Mutating a nanobody against an ArsR/SmtB family transcription factor

A methionine on a helix of the target lies in the middle of the site studied here, its flexible, greasy side chain flanked by a tryptophan and several charged residues. The target is an ArsR/SmtB family transcription factor from Micrococcales, possibly just one domain of it, and the binder is a nanobody (VHH). Every structure and every verdict on binding here comes from computation, not from experiment.

Target sequence: MPRYLRTSESDYVEDPIAALGNMLRANIIGYVRRHGPSRRGEIAAALDVGYPAVAKALRVLVDSGVLETQPAQPRQGQVVWYTVNQDVVSEMWMRLGDAIGEL

Starting nanobody: EVQLVESGGGLVQPGGSLRLSCAASGRISSSAVIGWFRQAPGKGRELVASIRWRSGRTYYPDSVEGRFTISRDNAKRMVYLQMNSLRAEDTAVYYCAAVQADSSGNPVPYWGQGTQVTVSS

A model of the two together, with the target as the first chain:
């Protein structure tokens, strides 16, 4: 696992490449990139996926830093908007391109 | 559009150290990731380190973890690669590269011209 997962001297962050572990997560990233700030219900409806699966995928994407929420630490019942961290997308693009030999 | 110029390459003995620099000019997006790639003779290019321009968060592949350290100085628009415990197999042309979003939001790579590192007795 990448060394940046150490927690004692920086925030614990999942590896963004690992967050691309399935097509649902990839499709969520693509949706939010195309549409801007999005709510869980909008994403679930657009991708035709049940709320539990979307909620789980969104949690993984936020933990990895690929997505952020507004508010940053949502309380139960708050409306939550998901946005994409473009620098994380750029890192994912660079690392994937390297791994498959396209860079 | 960002332009990248590498410097600091040279000849060094095995076990030695070398620090590469990458000067960035033009537009650097907050979405930018800067990386160092290397290409040994007859081989493909490979990533050896990257750093997110905004946050400073770094990534290293397993092959170089522990020997190389990437850093950046936002104010000076510089990215550095500290290479320690150098080995003959580190001999390569080292390229600084950036990936950042263009005006349409699509990630686009930008490459420097490269600097030669030779590790030899």

Numbering runs sequentially along each chain and follows no antibody scheme. In the starting model, the nanobody's Val33, Phe37, Leu47 and Val99 surround that methionine, Met94, while its Pro107 and Pro109 rest on the target's Trp93. In CDR2, Arg52 and Arg54 form salt bridges with the target's Glu91 and Asp87, and Tyr59 lies against the target's Arg95. Each design mutates the incumbent, meaning the best design so far, and is compared with it.

The design with R54Y in CDR2 and P109K in CDR3 scores far below the starting nanobody. Tyrosine cannot replace the charge that Arg54 offers the target's Asp87, and lysine brings a charge to where proline touched the target's Trp93 and Leu103. Either could be costly, but the model finds no reliable pose, so the new contacts are unknown.

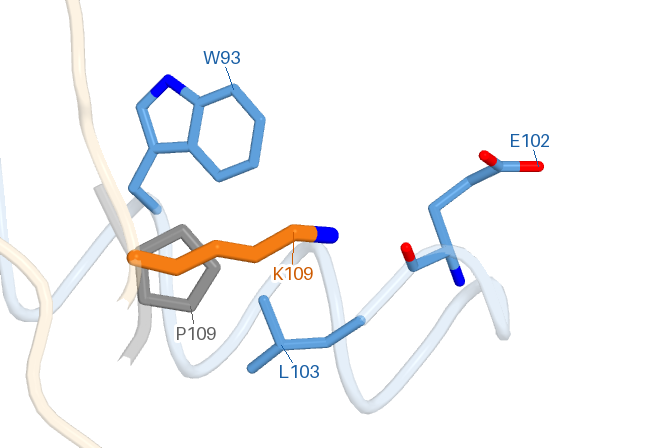
P109K near the target's Trp93, Glu102 and Leu103, with the old side chain gray, the new one orange and target residues blue. Dashes in these pictures mark polar contacts in a single prediction; the discussion ignores those that don't recur across predictions.

S55T with P107I is predicted to bind more tightly and becomes the incumbent. Thr55 in CDR2 only grazes the target's Asp87, as serine did. In CDR3, Ile107 keeps proline's contact with the target's Trp93 and also reaches its Arg33. A larger hydrophobic side chain beside the tryptophan is the likelier source of the gain, though neither mutation is tested alone.

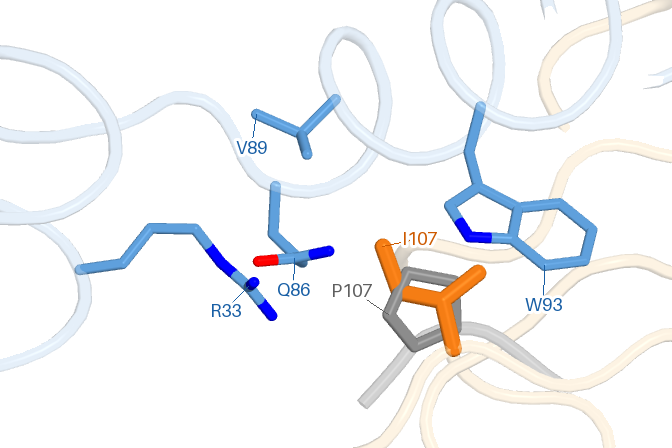
P107I with the target's Arg33, Gln86, Val89 and Trp93.

Combining I34T, R54D, S104R and P109Y is expected to reduce affinity sharply, and no dependable pose emerges. The nanobody's Ile34 and Ser104 had little or no contact with the target. Aspartate at 54 would turn an attraction to the target's Asp87 into a repulsion, and tyrosine at 109 may be too large for proline's place by Trp93 and Leu103.

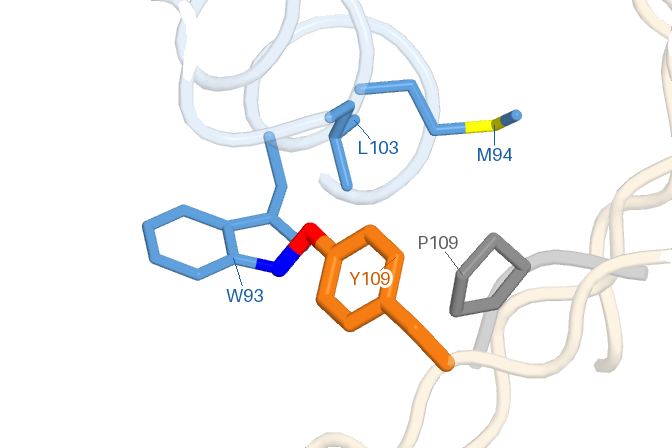
P109Y beside the target's Trp93, Met94 and Leu103.

S31L plus Y59M is far inferior by the score, with no trustworthy placement. Ser31 in CDR1 sat against the target's Gln86 and Asp87, with a backbone hydrogen bond to Ser90, and leucine may suit that polar patch poorly. Methionine at 59 gives up the flat ring that lay on the target's Tyr4 and Arg95.

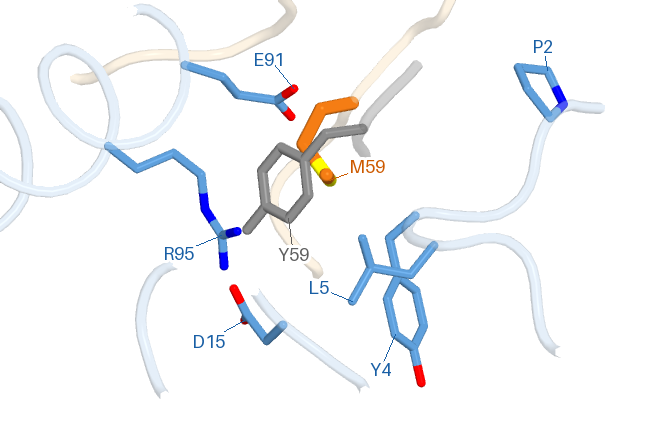
Y59M among target residues including Tyr4, Glu91 and Arg95.

A design carrying V33P, R54P, R57G and P109V is predicted to bind much more weakly and cannot be placed with confidence. The nanobody's Val33 was central, touching the target's Ser90, Glu91 and Met94, whereas its Arg57 only brushed Tyr4 and Glu9. The bridge from position 54 and the proline contacts at 109 are also at stake. New prolines and a glycine could reshape the loops as well, so no single cause stands out.

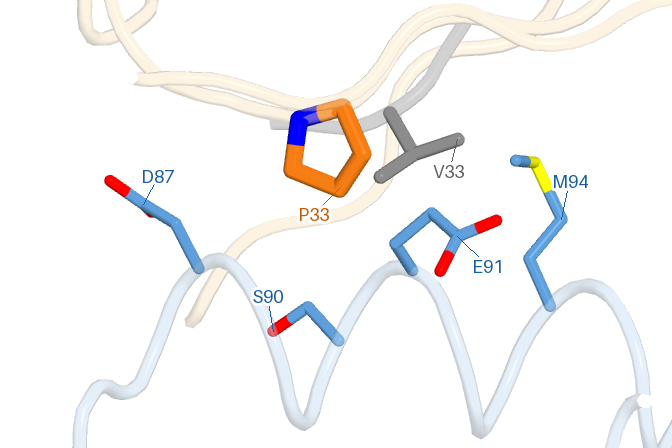
V33P facing the target's Asp87, Ser90, Glu91 and Met94.

The single mutation G35F scores far below the incumbent and leaves the pose unresolved. Gly35 in CDR1 hardly touches the target's Met94, yet this one change is enough. The probable reason is that the absence of a side chain leaves room for the methionine, and a phenyl ring fills that room.

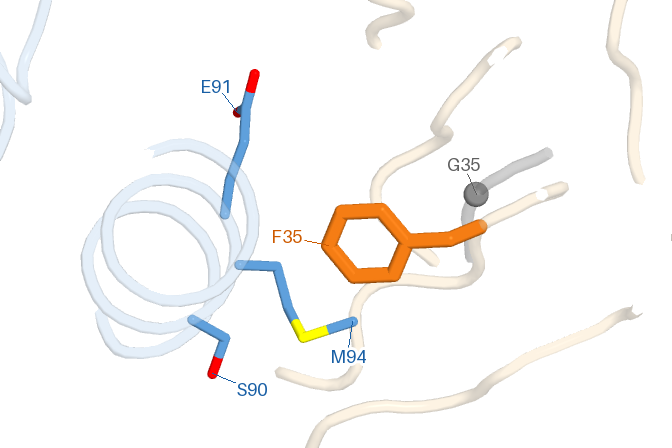
G35F next to the target's Ser90, Glu91 and Met94.

With R52K and R57V, affinity is expected to fall steeply, and the model settles on no firm pose. Arg57 was marginal to the interface, but Arg52 formed the salt bridge to the target's Glu91. Lysine keeps the charge while losing arginine's reach and its flat array of hydrogen bond donors, which may matter here.

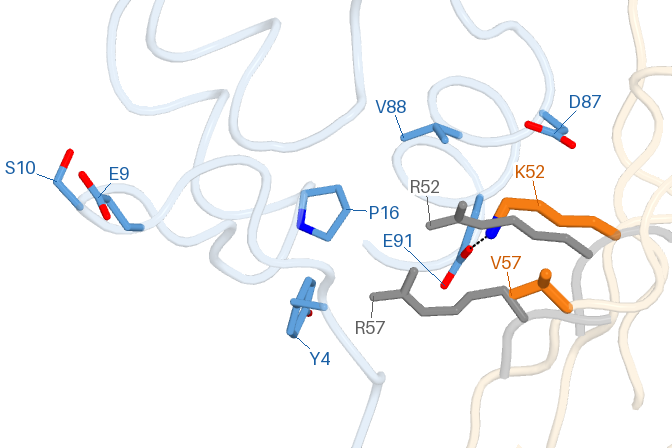
R52K and R57V with target residues including Tyr4, Glu9, Asp87 and Glu91.

I34K together with Y59H is greatly inferior by the score, again without a credible pose. Ile34 made only a glancing contact with the target's Met94, but this position usually points into a nanobody's core, where lysine would be disruptive. Histidine at 59 also offers the target's Tyr4 and Arg95 a smaller ring.

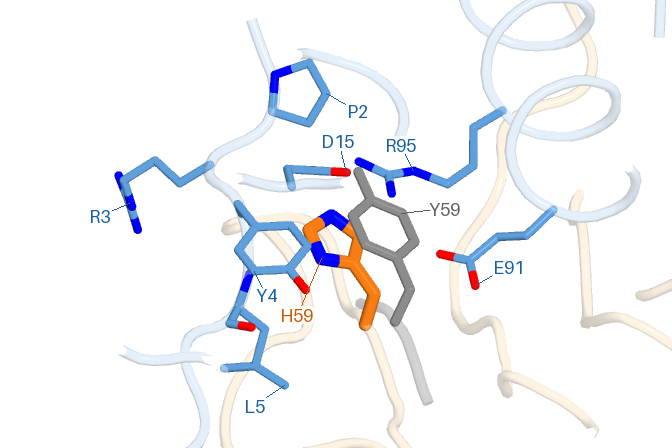
Y59H, laid onto the earlier design's pose, near target residues including Tyr4, Glu91 and Arg95.

A101L, alone in CDR3, is expected to enhance affinity and is carried forward. Alanine had no lasting contact with the target, whereas leucine reaches its Gln86. The nanobody's Ser50 also comes to rest on the target's Met94. Leucine presumably helps by covering the methylene groups of the glutamine, a reminder that polar residues offer nonpolar surface too.

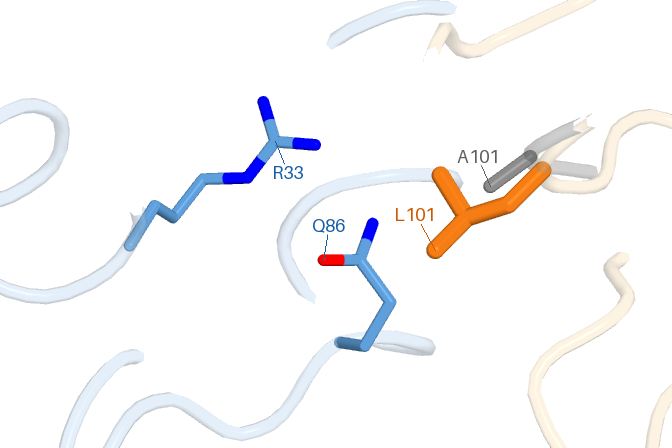
A101L with the target's Arg33 and Gln86.

The pair R54K and Y59I is predicted to bind far more weakly, and its pose is uncertain. Lysine shortens the side chain that bridged to the target's Asp87, and branched isoleucine lacks the broad face that tyrosine presented to Arg95. Their separate effects cannot be told apart.

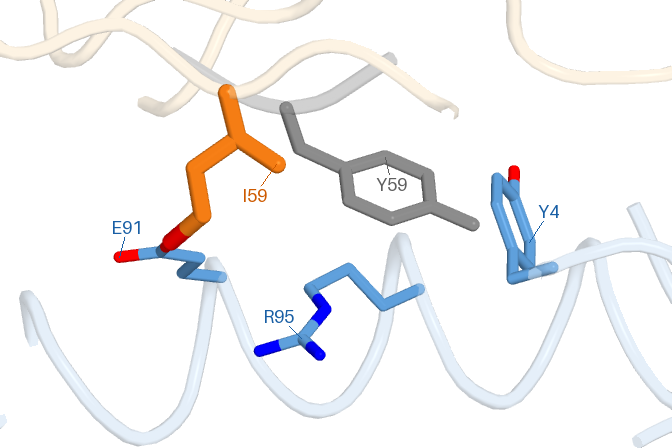
Y59I near the target's Tyr4, Glu91 and Arg95.

Y59N with P109Y scores far below the incumbent and yields no reliable complex. Asparagine removes the ring from the target's Arg95, while tyrosine adds bulk where proline fitted against Trp93 and Leu103. One contact may be underfilled and the other overfilled.

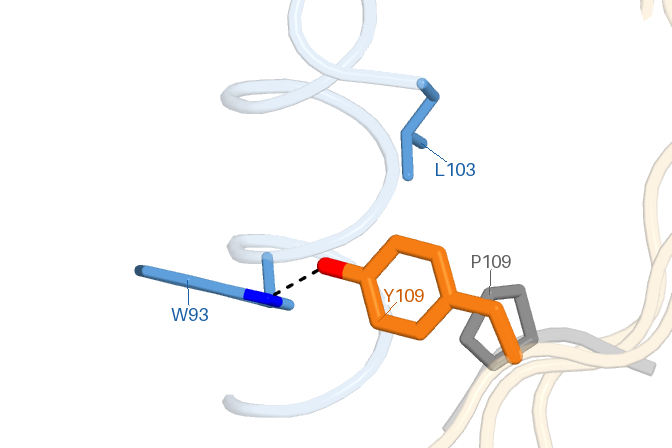
P109Y against the target's Trp93 and Leu103.

S31D, R52Q, R54K and G105L together are expected to reduce affinity greatly. Here there is a pose to read. Asp31 puts a negative charge close to the target's Asp87, Gln52 trades the salt bridge with Glu91 for a hydrogen bond, and Lys54 scarcely reaches Asp87. Leu105 keeps glycine's backbone hydrogen bond to the target's Arg33, but the nanobody's Trp111 leaves Leu103. Poorer charge matching across the acidic patch is a plausible explanation.

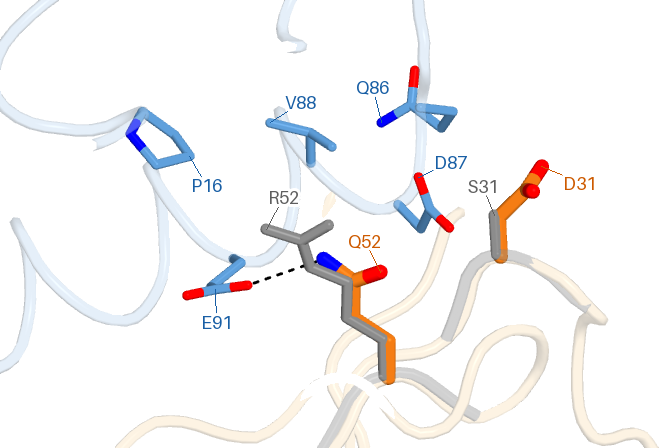
S31D and R52Q with target residues including Gln86, Asp87 and Glu91.

The design with S31T, I34M, N106R and P109A is superior by the score and takes over as incumbent. Thr31 touches the target's Gln86 and Asp87 as serine did, and positions 34 and 106 have no stable target contact before or after. Ala109 stays on the target's Trp93 but gives up Leu103, and the bridge from Arg54 to Asp87 drops out of this model. The contacts do not explain the gain, though they show that neither that bridge nor proline at 109 is indispensable.

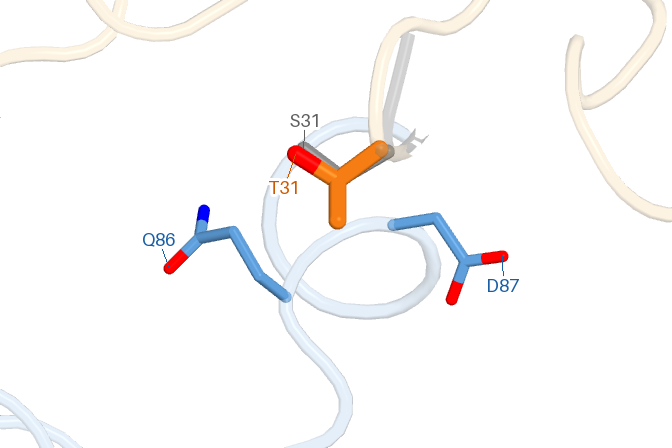
S31T beside the target's Gln86 and Asp87.

S50V, R52V, Y59R and I107L produce a design predicted to bind much more weakly. Val50 still touches the target's Met94, but Val52 loses the bridge to Glu91. Arg59 pairs with the target's Asp15 and Glu91 while crowding the like-charged Arg95. Leu107 keeps the target's Trp93 and exchanges Val89, which isoleucine touches in the incumbent, for Ser90. Elsewhere the Arg54 bridge returns and a few contacts form, but the nanobody's Val99 leaves Ser90 and its Ala109 leaves Trp93. New salt bridges apparently do not make up for the repulsion and disturbed packing.

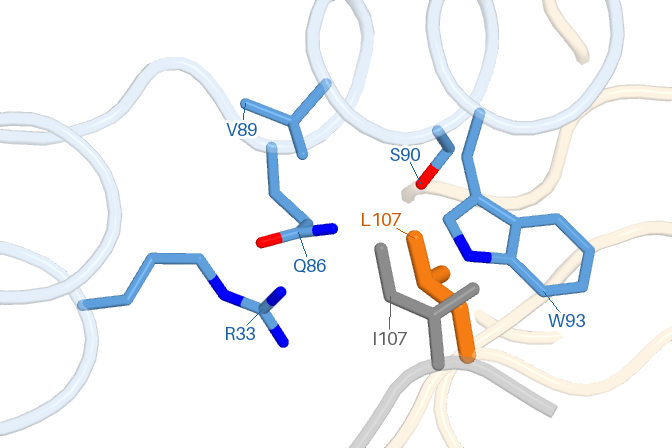
I107L among target residues including Val89, Ser90 and Trp93.

Y59H combined with L101Y scores below the incumbent. His59 stays against the target's Arg95 and hydrogen bonds to it, and Tyr101 reaches the target's Arg33 as well as Gln86. The Arg54 bridge reappears, but the nanobody's Ser50 loses Met94. Gains at the rim may be coming at the expense of fit in the center.

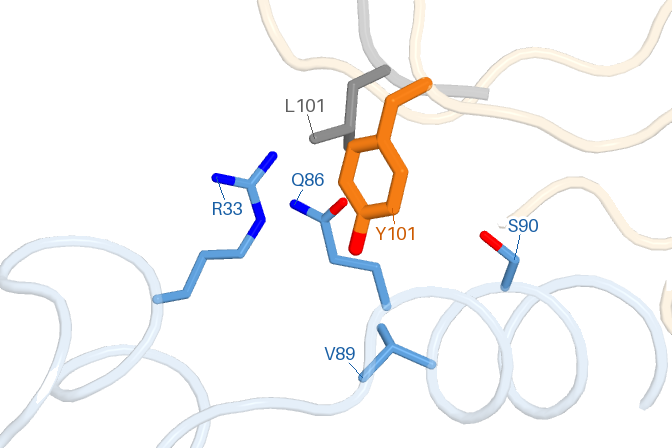
L101Y with the target's Arg33, Gln86, Val89 and Ser90.

A large loss of affinity is expected from V33H, S50Y, Y59T and I107L, which give no convincing pose. The nanobody's Val33 and Ser50 both bordered the target's Met94, and rings at these positions probably crowd it. The design also removes the tyrosine from the target's Arg95 and alters the branching of the side chain on Val89 and Trp93.

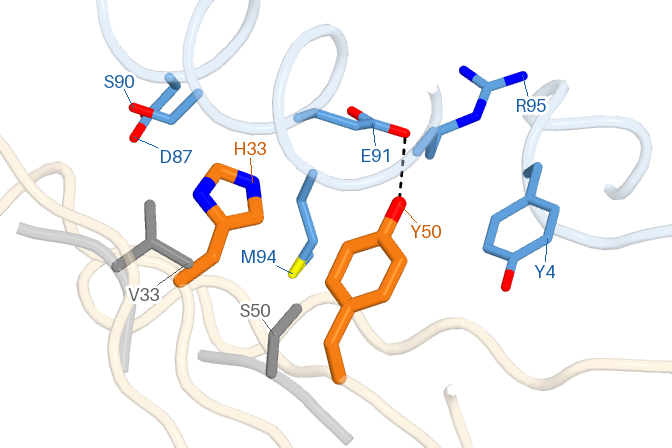
V33H and S50Y near target residues including Glu91, Met94 and Arg95.

T31S with L101F is far inferior by the score. Ser31 keeps the target's Gln86 and Asp87 and regains a backbone hydrogen bond to Ser90, while Phe101 spreads over the target's Arg33, Gln86 and Val89. The Arg54 bridge forms and Ile107 adds the target's Ser90, yet Ser50 again loses Met94. Both designs with a ring at 101 share that loss, hinting that the ring shifts the nanobody, although the contacts hardly account for so large a drop.

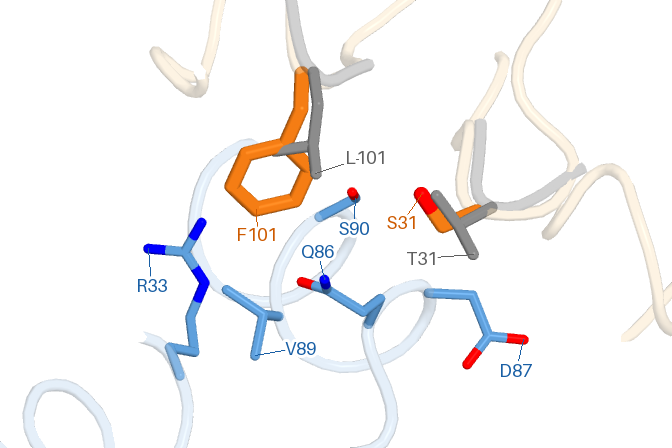
T31S and L101F with target residues including Arg33, Gln86, Asp87 and Val89.

S50G, R52K, Y59L and L101V are together predicted to bind far more weakly, and the model cannot place the design reliably. Each mutation trims a side chain that touched the target, at Met94, Glu91, Arg95 and Gln86 respectively. The cost may well be cumulative.

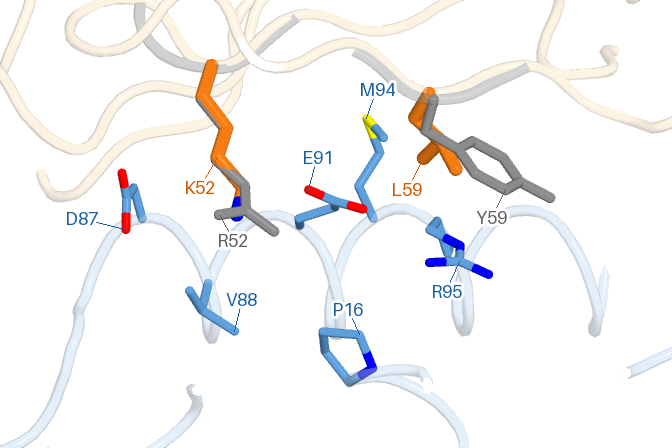
R52K and Y59L, laid onto the earlier design's pose, near target residues including Glu91, Met94 and Arg95.

T31R with V108F scores below the incumbent. Arg31 keeps threonine's contacts and adds a hydrogen bond to the target's Asn85 and a salt bridge to Asp87, which Arg54 also engages. Phe108 in CDR3 only skims the target's Trp93, as valine did. These contacts look favorable and leave the result unexplained.

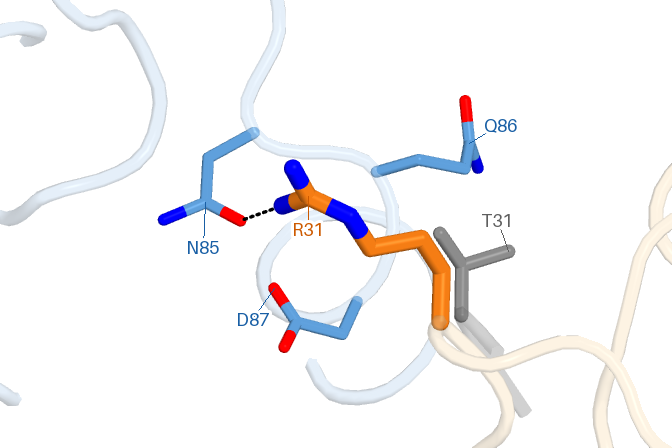
T31R beside the target's Asn85, Gln86 and Asp87.

The best design overall carries S31T, I34M, S55T, A101L, N106R, P107I and P109A. It scores far above the starting nanobody, and its interface is modelled with confidence.

Final nanobody: EVQLVESGGGLVQPGGSLRLSCAASGRISSTAVMGWFRQAPGKGRELVASIRWRTGRTYYPDSVEGRFTISRDNAKRMVYLQMNSLRAEDTAVYYCAAVQLDSSGRIVAYWGQGTQVTVSS

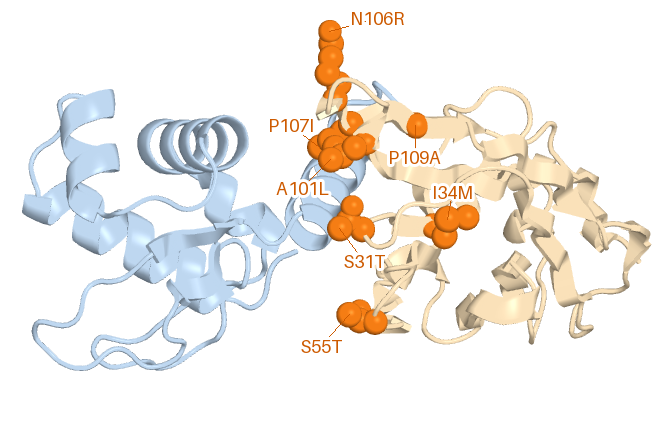
The whole final complex, with the target pale blue, the nanobody pale orange and the side chains that differ from the start as orange spheres.

The predictions favor a close hydrophobic fit around the target's Met94, supplied by the nanobody's Val33, Phe37, Leu47 and Val99, with Gly35 and Ser50 staying small. They favor aliphatic side chains along the target's Trp93, with isoleucine at 107 and a compact residue at 109, and leucine at 101 against the target's Gln86. The best design also keeps Trp111 on the target's Leu103, and backbone hydrogen bonds from Leu47 to the target's Asp98 and from Gly105 to its Arg33.

On the polar side, the predictions favor a small neutral residue at 31, arginine at 52 for the target's Glu91, and tyrosine at 59 for its Arg95. Arginine at 54 is worth keeping too, although its bridge comes and goes. Every design that replaces one of those last three scores lower, always with other mutations present. The clearest thing to avoid is bulk at 35, followed more tentatively by rings at 33, 50, 101 or 109 and by like charges near the target's Asp87 or Arg95. Extra contacts at the rim are not enough to raise the score, particularly when packing around Met94 slips.